The target is a putative nucleic-acid-binding protein implicated in transcription termination, from Thermoanaerobacteraceae.

Target sequence: MKTKKVPMRMCLGCQQMKPKKELIRIVRRAKDSGVQVDLTGKVAGRGCYICRNVDCFEKAVKLKRIEKALEIPISEEIYQQLKREVQDEE

Starting nanobody, numbered sequentially: QVQLQESGGGLVQAGGSLRLSCAASAALSDDIAVGWYRQAPGKERAAAAAAGGGGPGVAADSVKGRFTISRDNAKNTVYLQMNSLKPEDTAVYYCAAADIRNSDGAYWGQGTQVTVSS

Folding the sequences together gives this model.
Amino acid sequence: MKTKKVPMRMCLGCQQMKPKKELIRIVRRAKDSGVQVDLTGKVAGRGCYICRNVDCFEKAVKLKRIEKALEIPISEEIYQQLKREVQDEE
Amino acid sequence: QVQLQESGGGLVQAGGSLRLSCAASAALSDDIAVGWYRQAPGKERAAAAAAGGGGPGVAADSVKGRFTISRDNAKNTVYLQMNSLKPEDTAVYYCAAADIRNSDGAYWGQGTQVTVSS
């Protein structure tokens, strides 16, 4: 009777809902508003997500959707970290 | 809280067409991405088509050229035009919406059944 649903979140690149495990989370921490890539999924704060591929990363960056989602400027260091993470596909 | 209601599902013969509608209880702004998702028996829910407020709609590869998503923000309604339907398109179709500014959550409709007979 009861069906457990897989958690799904929207990718800021392709804007499709994907299983959360397929996505990289970026978070603006609740405690200090610092921005980080959250590989654990457990950092408290406002999060947003992108697919683990270069196309979705580039689209989200070009359209400034990470900054829009987190409502804070995103440092070049975070963008470079994200770029490395999506290039480590699989 | 936004409520989504799908309509337009039903039984159709292979090769036929259907148009699904999704009425939203609140305004669909440019910051809201919308999409249609489907779940066939025994399978996980997957995207059929999605559109952001600032970009063109994108259909999934399996239905590319056959399904088209559109939205009418004045009517707070999202549409899915389904052409050249095949039996493998049989599924429950769900409308979903997510605000870019609150991407930790999404709103889902209750679903509408589409059945394509051979």

All structures and outcomes here are computed predictions, and none has been confirmed by experiment.

The first variant changes binder Ala33 to Pro and Ser103 to Met. Ala33 rests against target Gln15, while Ser103 contacts target Cys48 and hydrogen bonds to the Gly47 backbone. Compared with the starting design, the pair is predicted to reduce affinity sharply. No reliable complex emerges, so contacts cannot explain the loss.

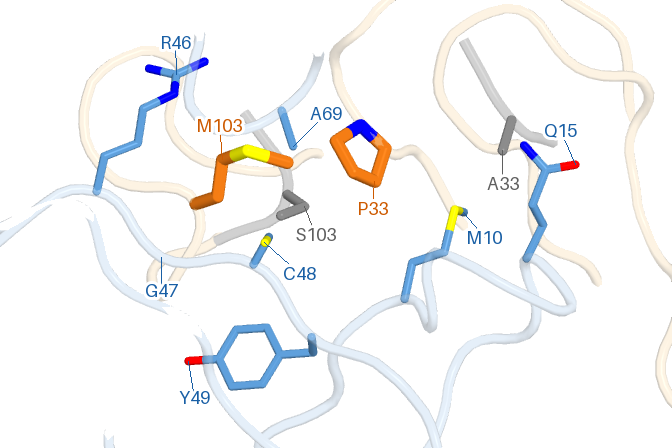
Ser103 to Met and Ala33 to Pro near target Met10, Gln15 and Cys48, with old side chains gray, new ones orange and target residues blue. The close-ups each come from a single predicted structure, whose polar contacts are dashed; the text counts only contacts that most of the models share.

Again from the start, Ile32 to Leu, Ala33 to Leu and Gly53 to Ala are combined. Only Ala33 has an appreciable contact, with target Gln15. The combination likely favors complex formation and becomes the best design so far. The binder shifts, and Leu33 reaches target Met10 and Arg65 as well as Gln15. This added packing may outweigh two hydrogen bonds lost by binder Asp104, although no mutation is tested alone.

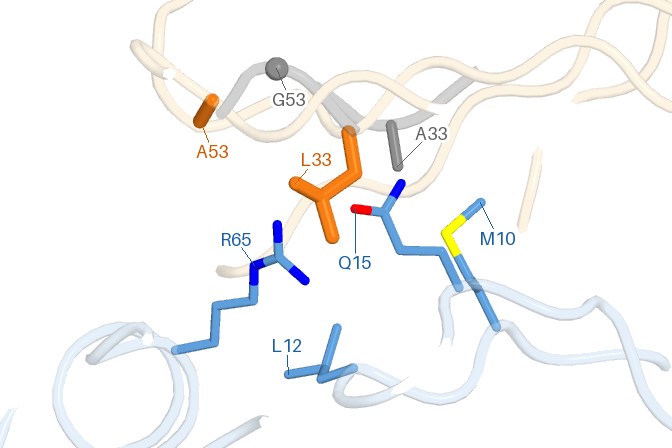
Ala33 to Leu and Gly53 to Ala, with target Met10, Gln15 and Arg65.

On this background, Leu33 to Met, Val34 to Ile and Ile100 to Val alter that leucine, a residue grazing target Gln15, and one lying against target Lys68 and Ala69. The predicted interaction suffers. Met33 and Val100 both still pack against the target, but the binder shifts, losing two hydrogen bonds and its Arg101 salt bridge to target Glu71. The contacts gained apparently do not compensate.

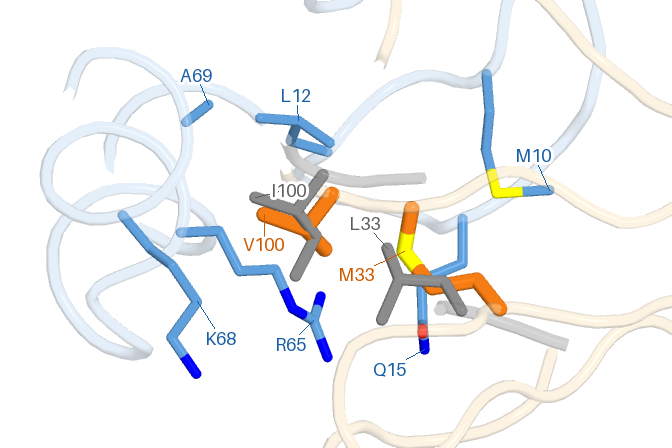
Ile100 to Val and Leu33 to Met, with target Met10, Leu12, Arg65 and Lys68.

Gly52 to Thr is paired with Arg101 to Trp. Gly52 brushes target Gln15 and Arg65, while Arg101 hydrogen bonds to target Arg46 and Lys68 and pairs with Glu71. Modelling suggests much poorer binding, with no dependable placement of the binder. Replacing a flexible polar group with a bulky ring may contribute.

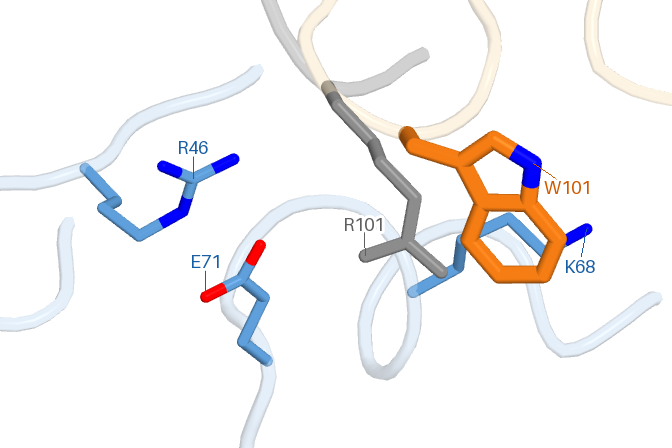
Arg101 to Trp, overlaid on the earlier pose, with target Arg46, Lys68 and Glu71.

Leu33 to Tyr, Arg101 to Gln and Ser103 to Ile replace residues that contact target Met10, Glu71 and Tyr49, respectively. Compared with the best design so far, they are predicted to reduce affinity greatly. The binding geometry is uncertain, but crowding by tyrosine and loss of the salt bridge are possible causes.

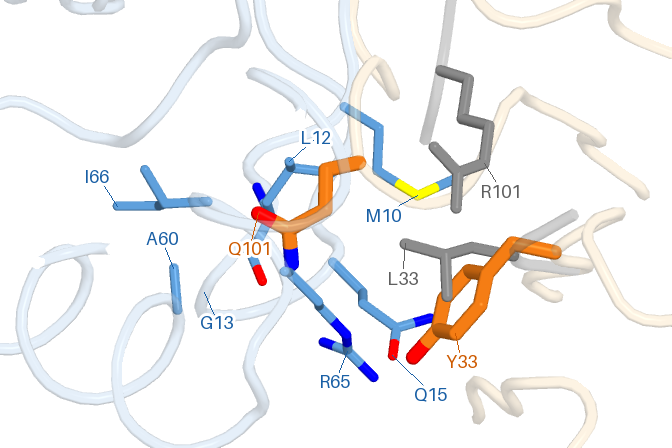
Arg101 to Gln and Leu33 to Tyr, overlaid on the earlier pose, with target Met10, Gln15 and Arg65.

Another variant combines Leu33 to Tyr, Ala98 to Ile and Arg101 to Trp. Leu33 and Ala98 both touch target Met10, and Arg101 lies along target Lys68. The set likely disfavors complex formation strongly. No convincing complex results, perhaps because two enlarged side chains compete for room around target Met10.

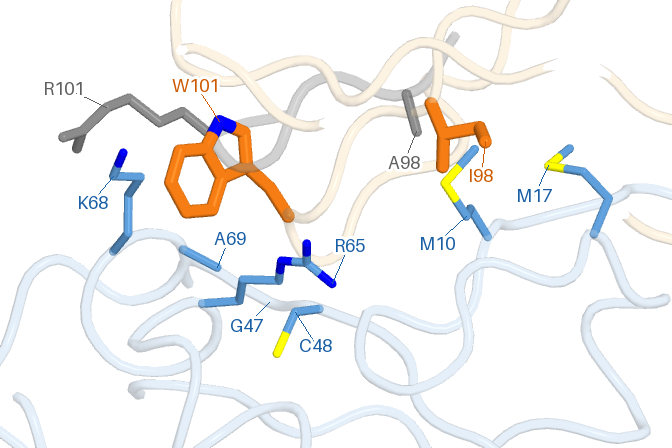
Arg101 to Trp and Ala98 to Ile, overlaid on the earlier pose, with target Met10, Met17 and Lys68.

Ile100 to Gln, Asp104 to Gly and Gly105 to Ser all fall in the binder's CDR3 loop. Ile100 contacts target Lys68 and Ala69, the Asp104 backbone hydrogen bonds to target Arg9, and Gly105 makes only glancing contact. The predicted interaction suffers badly, leaving no settled arrangement. Lost hydrophobic packing or altered loop flexibility could be responsible.

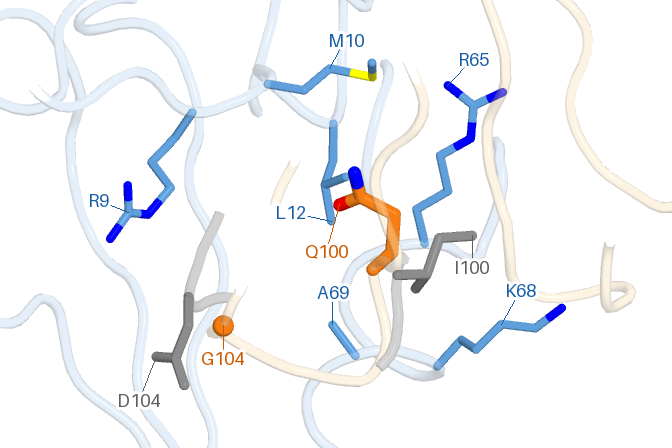
Ile100 to Gln and Asp104 to Gly, overlaid on the earlier pose, with target Arg9, Lys68 and Ala69.

Asp30 to Phe, Ala51 to Thr and Gly105 to Met enlarge residues that only skim target Lys68, Gln15 and Arg9, respectively. The calculation suggests far poorer binding. The binder cannot be placed reliably, and these faint original contacts do not explain why.

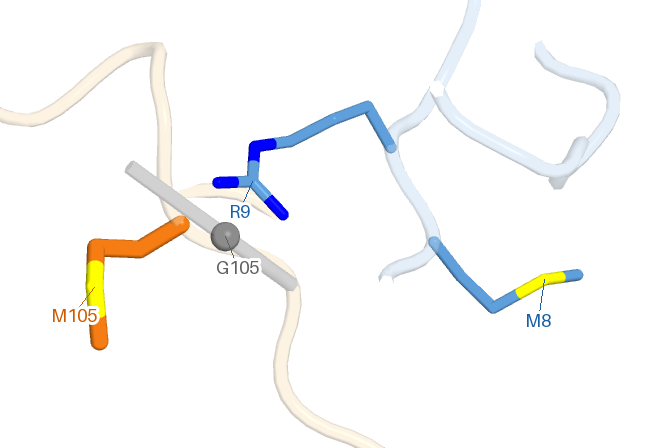
Gly105 to Met, overlaid on the earlier pose, with target Met8 and Arg9.

Gly52 to Thr and Ala97 to Arg also alter light contacts, the first with target Gln15 and Arg65, the second with Met10. The pair is predicted to reduce affinity steeply and yields no trustworthy geometry. Both Thr52 variants fare badly, which may reflect a need for glycine, but each carries another mutation.

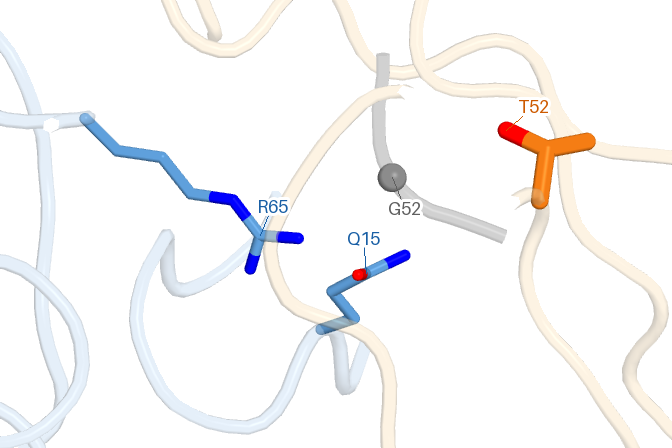
Gly52 to Thr, overlaid on the earlier pose, with target Gln15 and Arg65.

Leu33 to Glu, Ile100 to Tyr and Ser103 to Gly change side chains resting against target Met10, Ala69 and Tyr49, respectively. Together they likely disfavor complex formation by a wide margin. No clear binding mode remains, and a charge beside nonpolar target Met10 is one plausible cost.

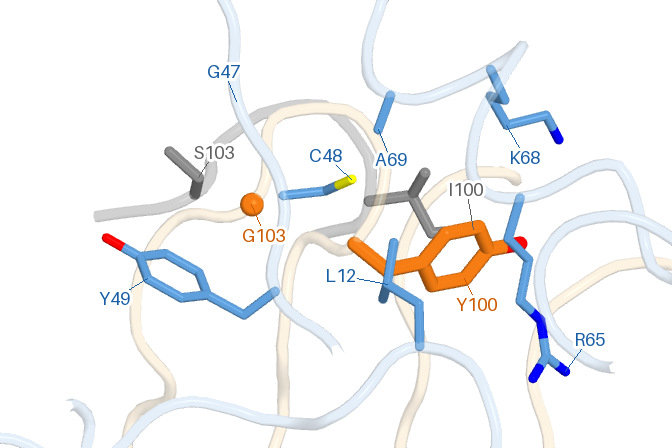
Ile100 to Tyr and Ser103 to Gly, overlaid on the earlier pose, with target Tyr49, Lys68 and Ala69.

Asp30 to Glu, Ala50 to Ile and Ala98 to Lys come next. Asp30 grazes target Lys68, while the alanines sit against target Gln15 and Met10, respectively. The modelled interaction suffers severely, with no credible complex. The larger side chains may not fit where the alanines approach the target.

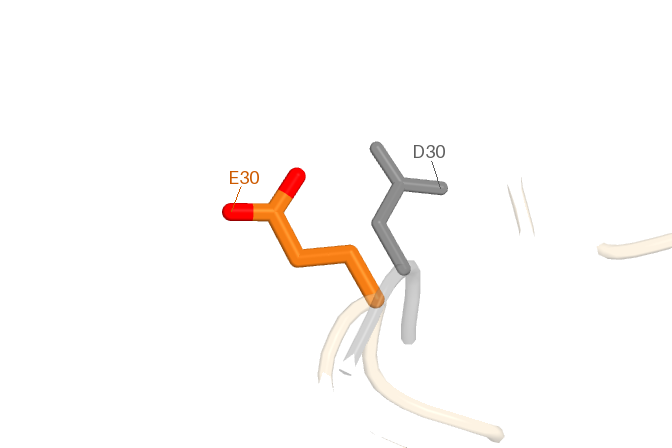
Asp30 to Glu, overlaid on the earlier pose, with no target residue close enough to draw.

Leu33 to Pro, Gly55 to Ser and Ser103 to Met are introduced together. Leu33 touches target Met10, Gln15 and Arg65, Gly55 has no stable partner, and Ser103 contacts target Arg9 and Tyr49. Modelling suggests better binding, and this becomes the best design so far. In a shifted pose, Pro33 retains target Met10 and Gln15, Met103 meets target Met10, Leu12 and Cys48, and binder Asp104 gains a salt bridge to target Arg25 and a hydrogen bond to Gly47. Covering that nonpolar patch plausibly helps. Yet Pro33 and Met103 fare badly in the first variant, so their effect appears to depend on binder positions 32, 53 or 55.

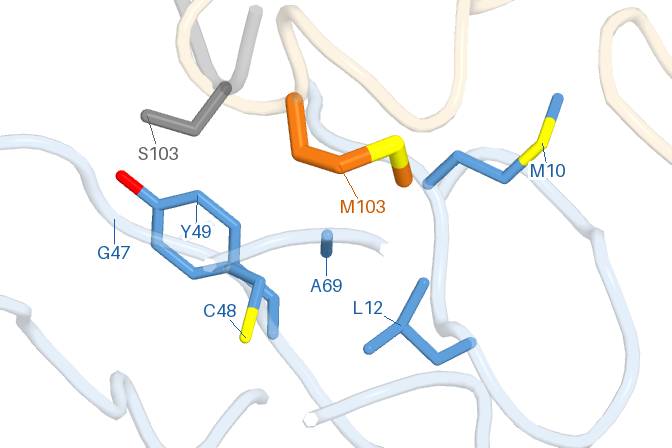
Ser103 to Met, with target Met10, Leu12 and Cys48.

From this design, Arg101 to His is combined with Gly105 to Lys. Arg101 now pairs with target Glu71 but also sits near positively charged Lys68, and Gly105 brushes target Arg9. The mutations are predicted to enhance affinity and are carried forward. His101 hydrogen bonds to target Glu71 and, through its backbone, to Arg46, while Lys105 remains peripheral. Histidine may relieve repulsion while keeping a polar link, though its effect is not isolated.

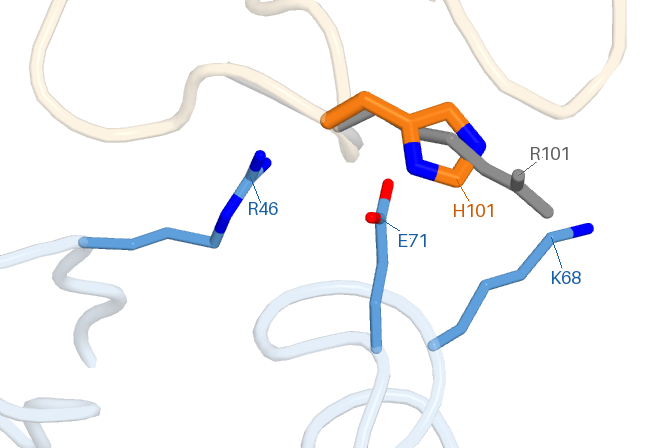
Arg101 to His, with target Arg46, Lys68 and Glu71.

The next variant carries Pro33 to Ile, Ala50 to Tyr and Ile100 to Pro. Pro33 contacts target Met10 and Gln15, Ala50 skims target Gln16, and Ile100 spans target Leu12, Arg65, Lys68 and Ala69. The set likely disfavors complex formation heavily. Ile33 keeps the same partners and Tyr50 hydrogen bonds to target Gln16, but Pro100 loses nearly all contact. The links from binder Asp31 to target Lys68 and from His101 to target Glu71 also vanish, suggesting a weakened hold around the target helix.

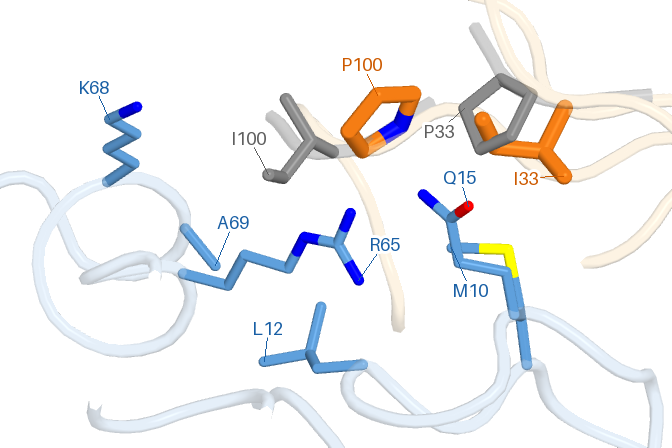
Ile100 to Pro and Pro33 to Ile, with target Met10, Gln15, Lys68 and Ala69.

Ile100 to Met and His101 to Arg replace the residue spanning that helix and the one bonded to target Arg46 and Glu71. The predicted interaction suffers greatly. Met100 keeps only target Leu12 and Arg65, and Arg101 forms a salt bridge to target Glu71 but loses the Arg46 bond. The charge pair seemingly cannot offset these losses.

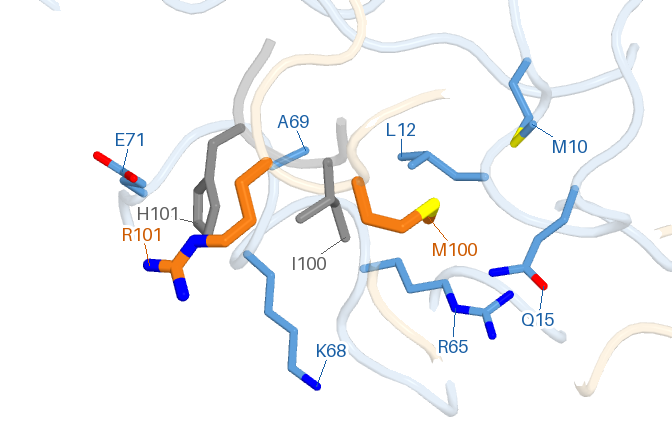
Ile100 to Met and His101 to Arg, with target Leu12, Arg65, Lys68 and Glu71.

Gly52 to Pro and Ala98 to Ile enlarge a residue grazing target Gln15 and one resting on target Met10. The calculation suggests much poorer binding. Pro52 now packs against target Gln15 and Ile98 adds target Met17, but binder Ile100 loses target Leu12 and Arg65. Extra bulk may therefore displace more useful packing nearby.

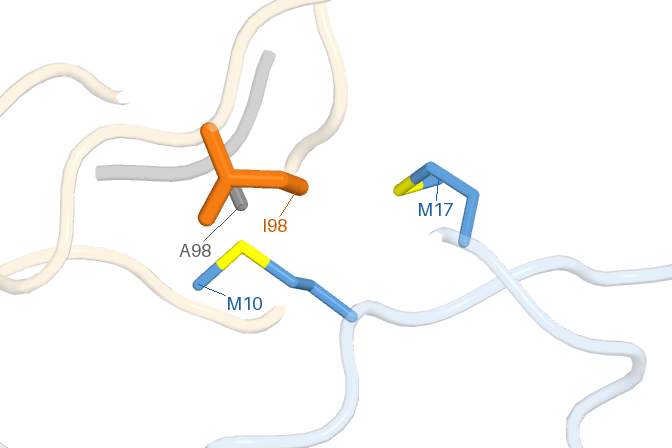
Ala98 to Ile, with target Met10 and Met17.

Pro33 to Val, Ile100 to Met and Met103 to Ser change residues that together cover target Met10, Leu12 and the helix. Compared with the best design so far, they are predicted to reduce affinity sharply. Val33 keeps proline's contacts, but Met100 retains only target Arg65, and Ser103 only target Cys48. Uncovering target Leu12 and Ala69 probably contributes.

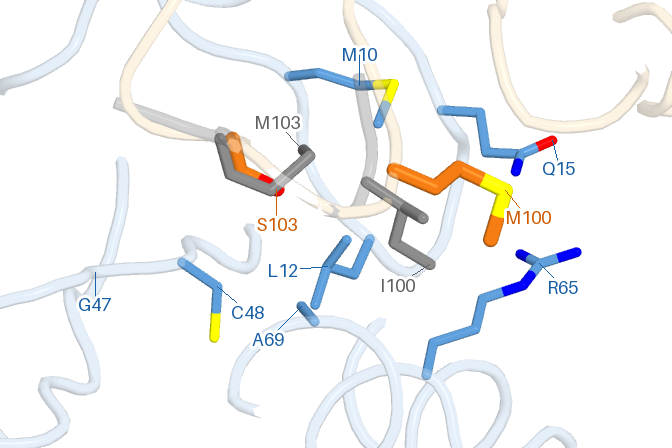
Met103 to Ser and Ile100 to Met, with target Met10, Leu12, Cys48 and Arg65.

The best design overall carries Ile32 to Leu, Ala33 to Pro, Gly53 to Ala, Gly55 to Ser, Arg101 to His, Ser103 to Met and Gly105 to Lys. It is predicted to bind far better than the start, with a confidently modelled interface.

Final sequence: QVQLQESGGGLVQAGGSLRLSCAASAALSDDLPVGWYRQAPGKERAAAAAAGAGSPGVAADSVKGRFTISRDNAKNTVYLQMNSLKPEDTAVYYCAAADIHNMDKAYWGQGTQVTVSS

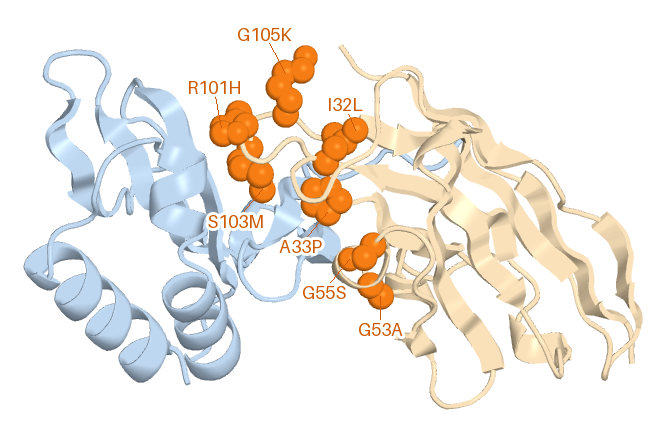
The final complex, with the target pale blue, the binder pale orange and side chains that differ from the start as orange spheres.

The predictions favor a binder that covers target Met10, Leu12 and Cys48 with moderately sized nonpolar side chains: Pro or Leu at 33, a small Ala at 98 and, in a suitable background, Met at 103. They favor Ile at 100 against target Arg65, Lys68 and Ala69, since every variant replacing it fares worse. Binder Tyr37, Ala96, Ala106 and Trp108 enclose target Met17. The preferred polar links run from binder Asp31 to target Lys68, from Asp104 to target Arg25, Gly47 and Tyr49, and from His101 to target Arg46 and Glu71.

The predictions disfavor variants with larger residues at binder positions 50, 52 or 98, Tyr or Glu at 33, or Trp at 101. Because every variant combines mutations, these preferences are inferences, and the same side chains can fare differently in another background.